Q: How can an antibody hold a site made largely of loops, where exposed backbone and both kinds of charge need partners to replace water? The target is a DUF2188 domain-containing protein from Rhodococcus, and the binder is an antibody Fv.

Target sequence: MSRKAIHVVPSADGWAARRPNAQRSSGNASTQAEAMKIARRVLGNDGGGEMRIHRPNGQMRAADTIAPGNDPRKSKG

Starting design: VH: EVQLVESGGNLVQPGGSLRLSCEVSGFTVSSYAMSWVRQAPGQGLEWLSIIYFYGDTSYAESVKDRFTISRPDSKNTLYLQMNSLRAEDTGTYFCARGLSEYNATMDVWGQGTTVTVSS VL: DIQMTQSPSSLSASVGDRVTITCQASQDIDDDLNWYQQKPGKAPKLLIYGASNLHTGVSSKFSGSGSGTHFTLTISSLQPEDIATYYCQQDNNRPFSFGGGTKVEIK

Co-folded model of the target and the binder:
């Protein structure tokens, strides 16, 4: 299972960060850029993974590899 | 094998309501983006609404707050609830399925159902 | 909203002619442009998506090109079965607007 991915997809008049097969989003935003920030934060906190960015028509625009976000010692906790 | 069949088009007075249905076969409606498009008599195509496979919706401004797209899980059917109908809503209404799970490009279309809004 | 201006609004050509239809977007839409064919009394049929990708099962006499704001659909050799109205549609941003259509007839 490739559970370490988040899709940045259209939602209402804005965007959402959604894990594959999730019933609810990891977060919503009015712009794609803000939804991407949510996706980076969530993936970073979950050991990193792939952020898959979609166009409004649903086609994949980009996929970014996100490094693990924080070592608890490095992140000042 | 993949089919979309619209129904529910009728003659209705201004201010009235209609519910259009799009029965699908050969696929599960919740696995694809689904869209509604209309065409006034003798006129071009107008995009109205989409429901993405994950359930989120979007609308054209001309129908926002009056029309509601939905796909109840139990019926394998797409709906368009149309309220506060106006003469300019007269036309043929098509439902369409996206190319794939994420790709909402309108691949398969129904034959359309006709709505007439007239006093 | 992104406005799509389609030219010409109608045309007549002879069987075997090469036909070109154009579509202009009011802003940059990358390659997020689709072409549809609609025969009288029928539902639209997807021909091309993403500006230049021929949809499965569509004749290779249809081709699309362009990016940004200017796009073309070409029919390499017009036949009677190609009598239809052709629409472009952008899906770069919601609402996913259509052009006004081009009615193609045989002389």
């Amino acid at each position: 299972m490739s559970r370490k991915a988040i899709h940045v997809v259209p939602s209402a008049d804005g965007w959402a960060a959604r894990r594959p097969n999730a019933q609810r989003s990891s977060g919503n935003a009015s712009t794609q850029a803000e939804a991407m920030k949510i996706a980076r934060r969530v993936l970073g906190n979950d050991g990193g993974g792939e952020m898959r960015i979609h166009r409004p028509n649903g086609q994949m625009r980009a996929a970014d590899t996100i490094a693990p976000g924080n070592d608890p010692r490095k992140s000042k906790g | 094998e993949v089919q979309l069949v619209e129904s529910g088009g009728n003659l209705v007075q201004p201010g009235g309501s209609l519910r259009l249905s799009c029965e699908v076969s050969g696929f599960t409606v919740s696995s694809y983006a689904m869209s509604w498009v209309r065409q006034a008599p003798g006129q071009g195509l107008e995009w109205l609404s989409i429901i993405y496979f994950y359930g989120d919706t979007s609308y054209a401004e001309s129908v926002k707050d009056r029309f509601t797209i939905s796909r109840p899980d139990s019926k394998n059917t797409l709906y368009l609830q149309m309220n506060s109908l106006r003469a300019e809503d007269t036309g043929t209404y098509f439902c369409a399925r996206g190319l794939s799970e994420y790709n909402a490009t309108m691949d398969v279309w129904g034959q359309g159902t006709t709505v007439t809004v007239s006093s | 909203d992104i406005q799509m201006t389609q030219s010409p609004s109608s045309l007549s050509a002879s069987v075997g002619d090469r036909v070109t239809i154009t579509c202009q977007a009011s802003q940059d839409i990358d390659d997020d442009l689709n072409w549809y064919q609609q025969k009288p009394g029928k539902a639209p049929k997807l021909l091309i998506y993403g500006a230049s990708n021929l949809h499965t099962g569509v004749s290779s006499k249809f081709s699309g090109s362009g990016s940004g704001t200017h796009f073309t659909l070409t029919i390499s050799s017009l036949q009677p079965e190609d009598i239809a109205t052709y629409y472009c549609q952008q899906d770069n941003n919601r609402p996913f607007s259509f052009g006004g259509g081009t009615k193609v007839e045989i002389k």

A: The site spans the target's Ser11 to Gly14 and Arg55 to Gln59 loops and neighbouring strands. All structures and binding changes here come from a model's predictions, not from measurement. Numbering is sequential along each chain; binder residues are marked VH or VL, and the rest are the target's.

Q: What happens to binding when the starting design carries VH F53H and VH A104T?

A: It probably improves, making this mutant the best design so far. In CDR-H3, VH Thr104 keeps alanine's packing and backbone pairing with Asn57 and adds a hydrogen bond to that residue's backbone. VH position 53, in CDR-H2, makes no steady contact with either side chain. Neither substitution can be credited separately.

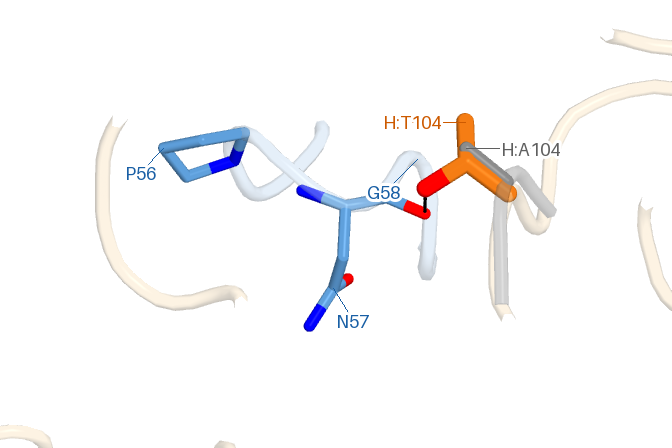
VH A104T beside Pro56, Asn57 and Gly58, with the old side chain gray, the new one orange and target residues blue. Throughout, dashed lines are the polar contacts of just the one model drawn; the text counts only contacts that most of the models share.

Q: Would the VH T104A mutant outcompete the best design so far?

A: Plausibly not; they look evenly matched, so threonine stays. The extra hydrogen bond goes, but the backbone pairing with Asn57 survives. VH His53 may therefore contribute to the earlier gain, though its contacts do not explain how.

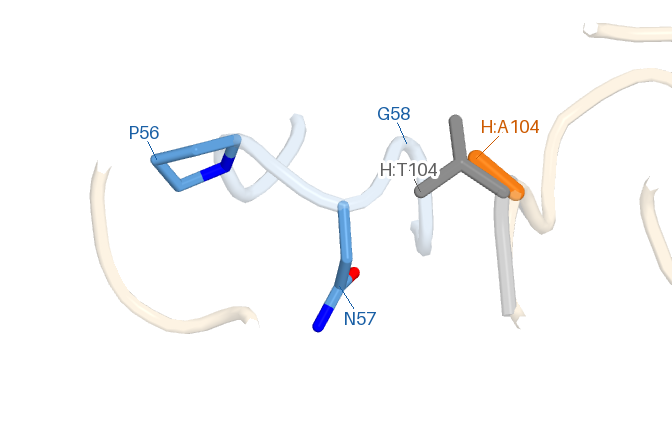
VH T104A beside Pro56, Asn57 and Gly58.

Q: Is VL R94F a gain-of-affinity substitution?

A: No, predicted affinity is about unchanged, and arginine stays. This CDR-L3 residue loses its hydrogen bonds to the Ala12 and Gly14 backbone, while phenylalanine keeps touching Pro10 and reaches Pro56. Nonpolar contact may offset the polar loss.

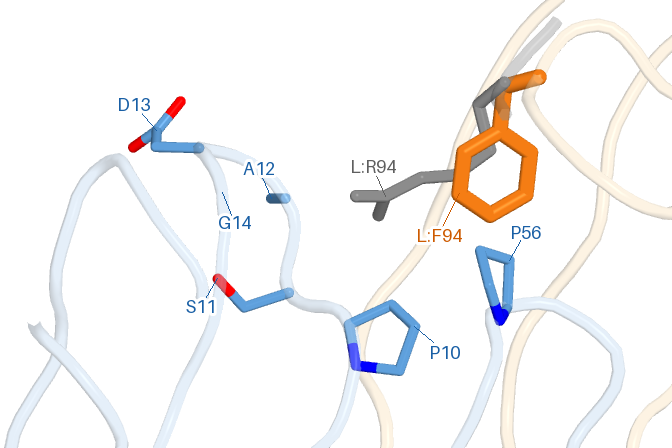
VL R94F with Pro10, Ala12, Gly14 and Pro56.

Q: In which direction does VH Y102N push binding?

A: Downward, in the prediction. The CDR-H3 tyrosine rests against His7, His54 and Gly58. Asparagine gives up that packing and gains a backbone hydrogen bond with Gln59, apparently a poor exchange for a broad ring.

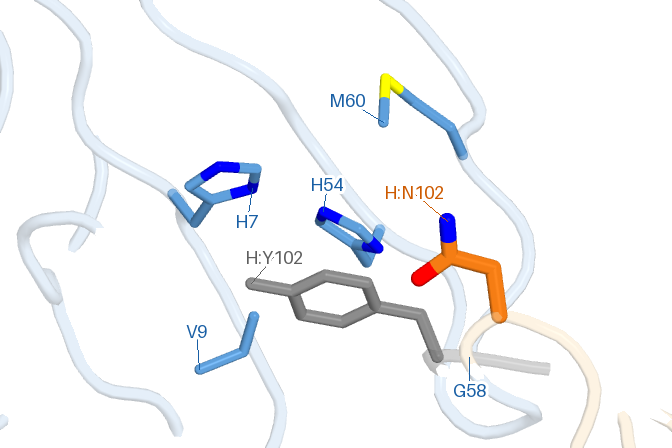
VH Y102N with His7, His54 and Gly58.

Q: Does VH Y54Q retain, exceed or fall short of the binding of the best design so far?

A: It is predicted to fall far short. The CDR-H2 tyrosine lies against Val9 and Arg18 and hydrogen-bonds to the Pro10 backbone. With glutamine, the model cannot place the antibody reliably, suggesting that a flexible amide cannot replace this ring.

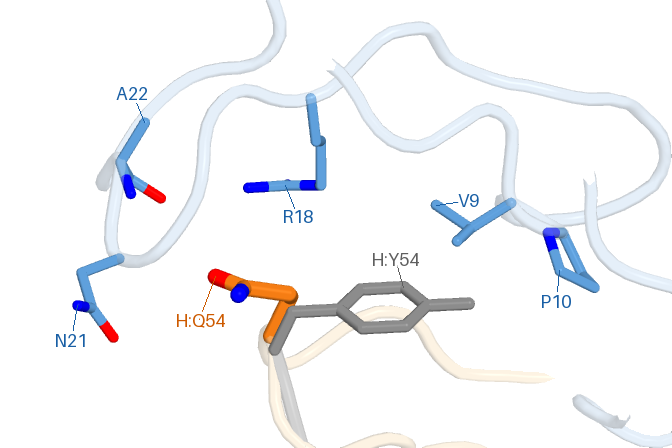
VH Y54Q laid onto the earlier design's pose, with Val9, Pro10 and Arg18.

Q: Would VH D56W strengthen the grip on the target?

A: No, the modelled grip weakens. The CDR-H2 aspartate hydrogen-bonds to Ser11 and forms a salt bridge with Arg18. Tryptophan covers Pro10, Ser11 and Ala12 but loses both bonds, and framework VH Lys64 loses its salt bridge with Asp13. Added surface seemingly cannot replace the polar pairing.

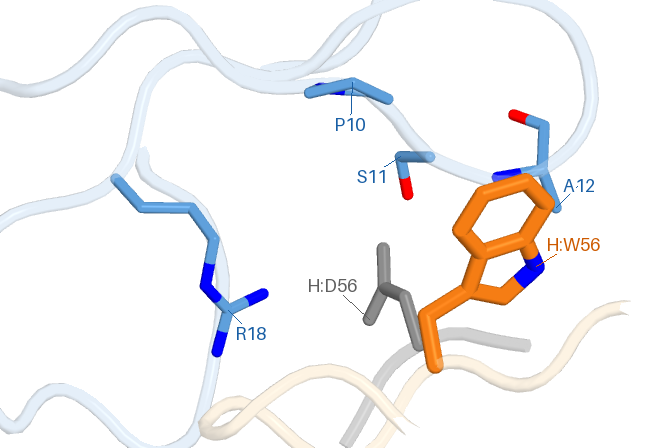
VH D56W with Pro10, Ser11, Ala12 and Arg18.

Q: What happens to binding with VL R94V and VL F96M together?

A: It probably deteriorates sharply. Neither new CDR-L3 side chain holds the target steadily, so the arginine's contacts with Pro10, Ala12 and Gly14 vanish along with the phenylalanine's packing against Pro56. VH Tyr52 also loses its hydrogen bond to the Pro56 backbone. The blame cannot be divided.

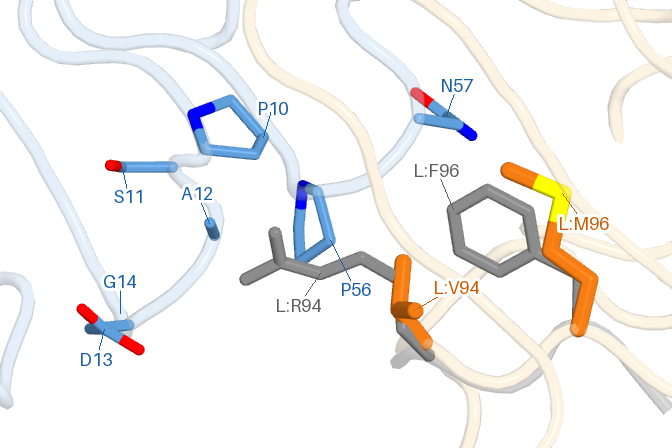
VL R94V and VL F96M with Pro10, Ala12, Gly14 and Pro56.

Q: Would a mutant with VH Y54R and VL D32L outcompete the best design so far?

A: No, plausibly it would lose. VH Arg54 bonds to the Ala22 backbone instead of Pro10's, leaves Val9 and puts positive charge beside Arg18. In CDR-L1, VL Leu32 touches Arg55, Pro56 and Asn57 but forfeits aspartate's salt bridge to Arg55 and hydrogen bond to Asn57. Either charge change could be costly.

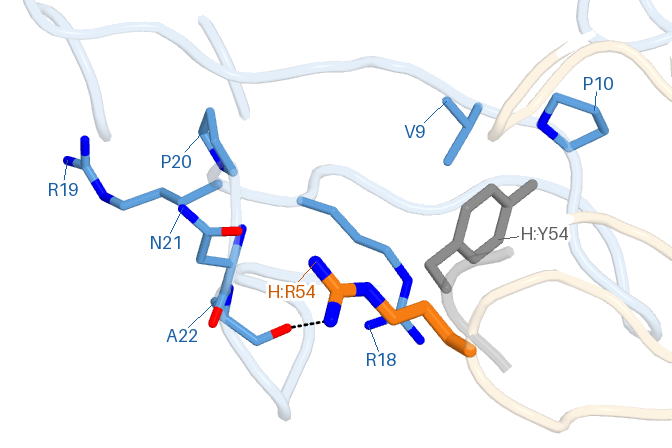
VH Y54R with Val9, Pro10, Arg18 and Ala22.

Q: Does VH Y54H count as a gain-of-affinity substitution?

A: No, it greatly reduces predicted affinity, and the model finds no trustworthy arrangement for the complex. Histidine is aromatic and polar, but perhaps too short to cover Val9 and Arg18 while reaching the Pro10 backbone.

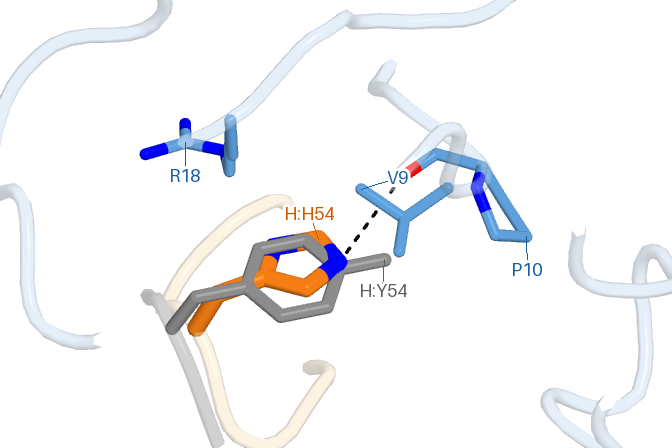
VH Y54H with Val9, Pro10 and Arg18.

Q: Which way does VH Y54F move binding?

A: Steeply downward, by the model, which again cannot settle how the partners meet. Phenylalanine lacks only tyrosine's hydroxyl, so the hydrogen bond to the Pro10 backbone likely matters greatly.

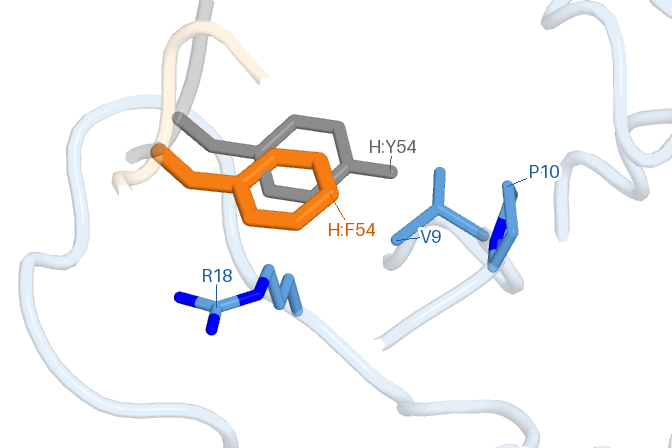
VH Y54F with Val9, Pro10 and Arg18.

Q: Does VH N103Y match, exceed or fall short of the best design so far?

A: Its predicted binding exceeds it, and this becomes the best design so far. The CDR-H3 asparagine only grazes Asn57 and Gln59, whereas tyrosine lies against both. That fuller contact may help, even though VH Tyr52 loses its hydrogen bond to Pro56.

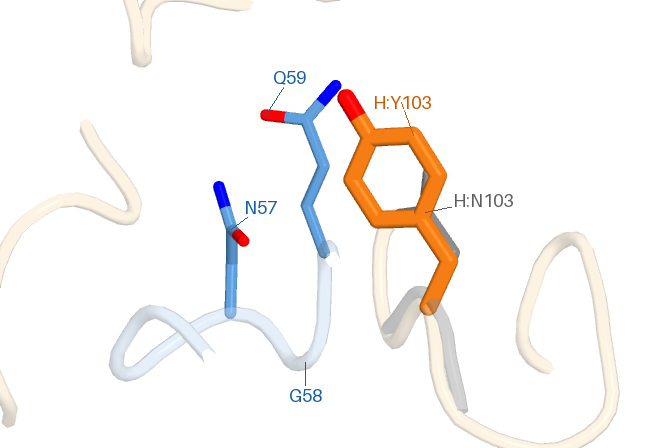
VH N103Y with Asn57, Gly58 and Gln59.

Q: Would VL F96W tighten the hold on the target?

A: Yes, it is expected to strengthen binding, and it is carried forward. Tryptophan keeps phenylalanine's contact with Pro56 and extends to Asn57. The larger ring plausibly fits this loop better, although VL Asp32 loses packing against Arg55 and VL Arg94 against Pro10.

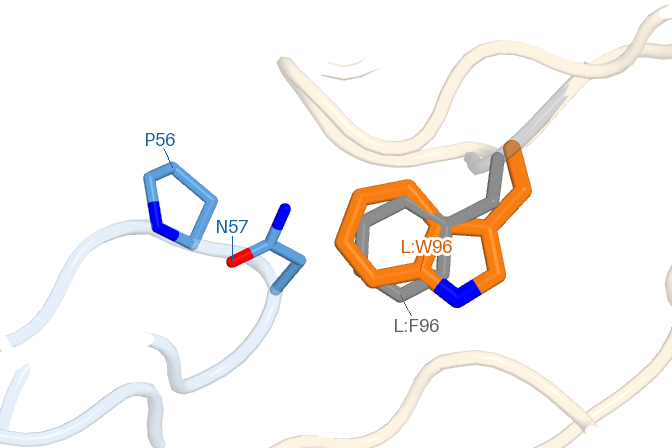
VL F96W with Pro56 and Asn57.

Q: What becomes of binding with VL R94M?

A: It probably stays level, and arginine is kept. Methionine makes no steady contact, so the hydrogen bonds to Ala12 and Gly14 disappear, as does VH Lys64's salt bridge, while VH Asp56 gains a bond to the Ala12 backbone. As with phenylalanine, the arginine's bonds appear dispensable.

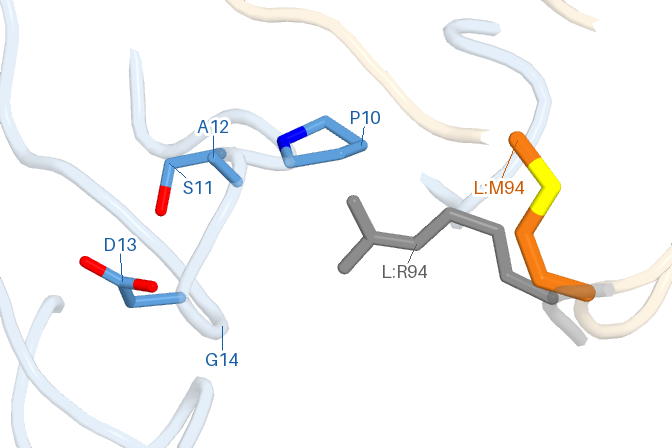
VL R94M with Pro10, Ala12 and Gly14.

Q: Would the VH Y103N mutant outcompete the best design so far?

A: Plausibly not; they look about equal, and tyrosine stays. Asparagine merely brushes Asn57, Gly58 and Gln59. The contacts do not explain why undoing an earlier gain costs so little; perhaps tyrosine matters less once VL Trp96 also touches Asn57.

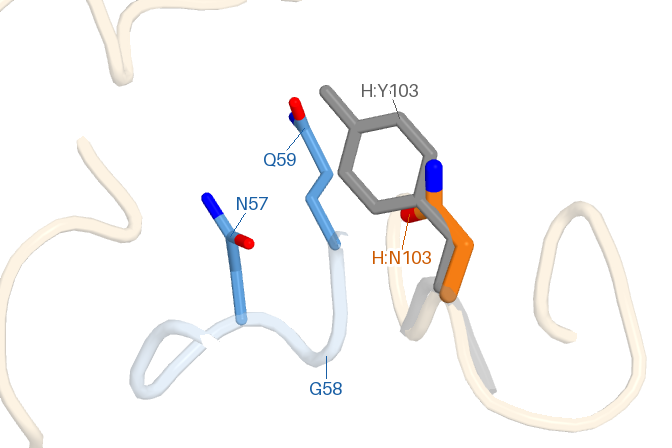
VH Y103N with Asn57, Gly58 and Gln59.

Q: Is VH Y103H a gain-of-affinity substitution?

A: No, computed affinity holds about steady, so tyrosine remains. Histidine keeps the contact with Gln59 but loses Asn57, again suggesting a tolerant position in this background.

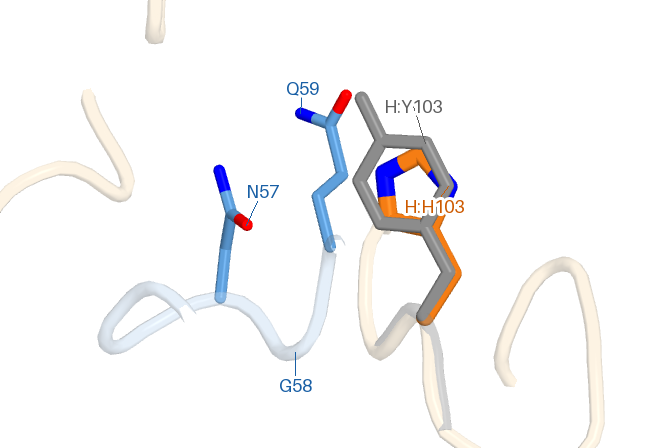
VH Y103H with Asn57, Gly58 and Gln59.

Q: In which direction do VH Y52I and VL D30E push binding?

A: Far downward, in the prediction. In CDR-H2, isoleucine still touches Pro10 as tyrosine does, and in CDR-L1, glutamate turns aspartate's faint contact with Arg55 into a salt bridge. But VH Tyr54 shifts from Val9 and Pro10 toward Ala22 and Gln23, and VH Asp56 loses its salt bridge with Arg18. A disturbed CDR-H2 is a likely cause, though neither substitution is isolated.

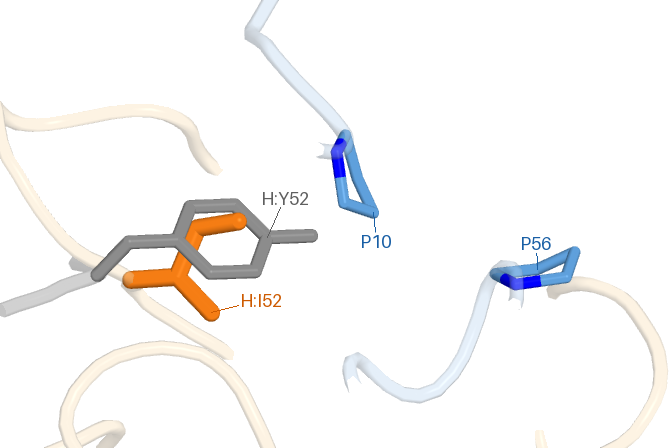
VH Y52I with Pro10 and Pro56.

Q: Does a mutant with VH D56K and VL W96F retain, exceed or fall short of the binding of the best design so far?

A: It is predicted to fall far short, with no reliable placement on the target. Lysine reverses the charge that pairs with Arg18, and phenylalanine undoes the extension to Asn57. Earlier designs dock with that phenylalanine, so suspicion falls mainly on the lysine, without proof.

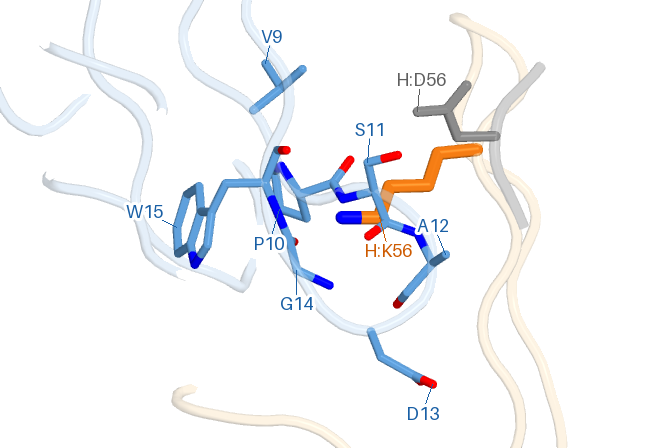
VH D56K laid onto the earlier design's pose, with Pro10, Ser11, Ala12 and Asp13.

Q: Which design is best overall?

A: The one carrying VH F53H, VH N103Y, VH A104T and VL F96W. It is predicted to bind far better than the starting design, with a confidently modelled interface.

Final design: VH: EVQLVESGGNLVQPGGSLRLSCEVSGFTVSSYAMSWVRQAPGQGLEWLSIIYHYGDTSYAESVKDRFTISRPDSKNTLYLQMNSLRAEDTGTYFCARGLSEYYTTMDVWGQGTTVTVSS VL: DIQMTQSPSSLSASVGDRVTITCQASQDIDDDLNWYQQKPGKAPKLLIYGASNLHTGVSSKFSGSGSGTHFTLTISSLQPEDIATYYCQQDNNRPWSFGGGTKVEIK

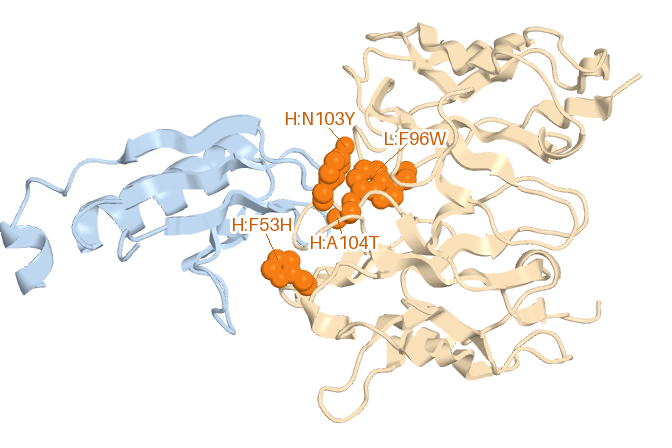
The whole final complex, with the target pale blue, the binder pale orange and side chains that differ from the start as orange spheres.

Q: What does this target want from a binder?

A: The predictions favor rings against its strands and prolines, and acids facing its arginines. VH position 54 needs tyrosine, apparently for both its ring against Val9 and Arg18 and its hydroxyl at the Pro10 backbone. VH Asp56 suits Ser11 and Arg18, VH Tyr102 covers His7, Val9 and His54, and tryptophan is preferred at VL position 96, against Pro56 and Asn57.

VL Asp31 and VL Asp32 pair with Arg55, VL Asp91 and the VH Thr104 backbone hold Asn57, and VH Tyr52 meets Pro10, although no mutant isolates those contacts. There is more freedom at VH position 103, at VL position 94, and between alanine and threonine at VH position 104.

The predictions argue against shrinking the key rings, trading polar pairs for bulk, or placing positive charge near Arg18. An added contact seems to be worth little if those anchors are lost.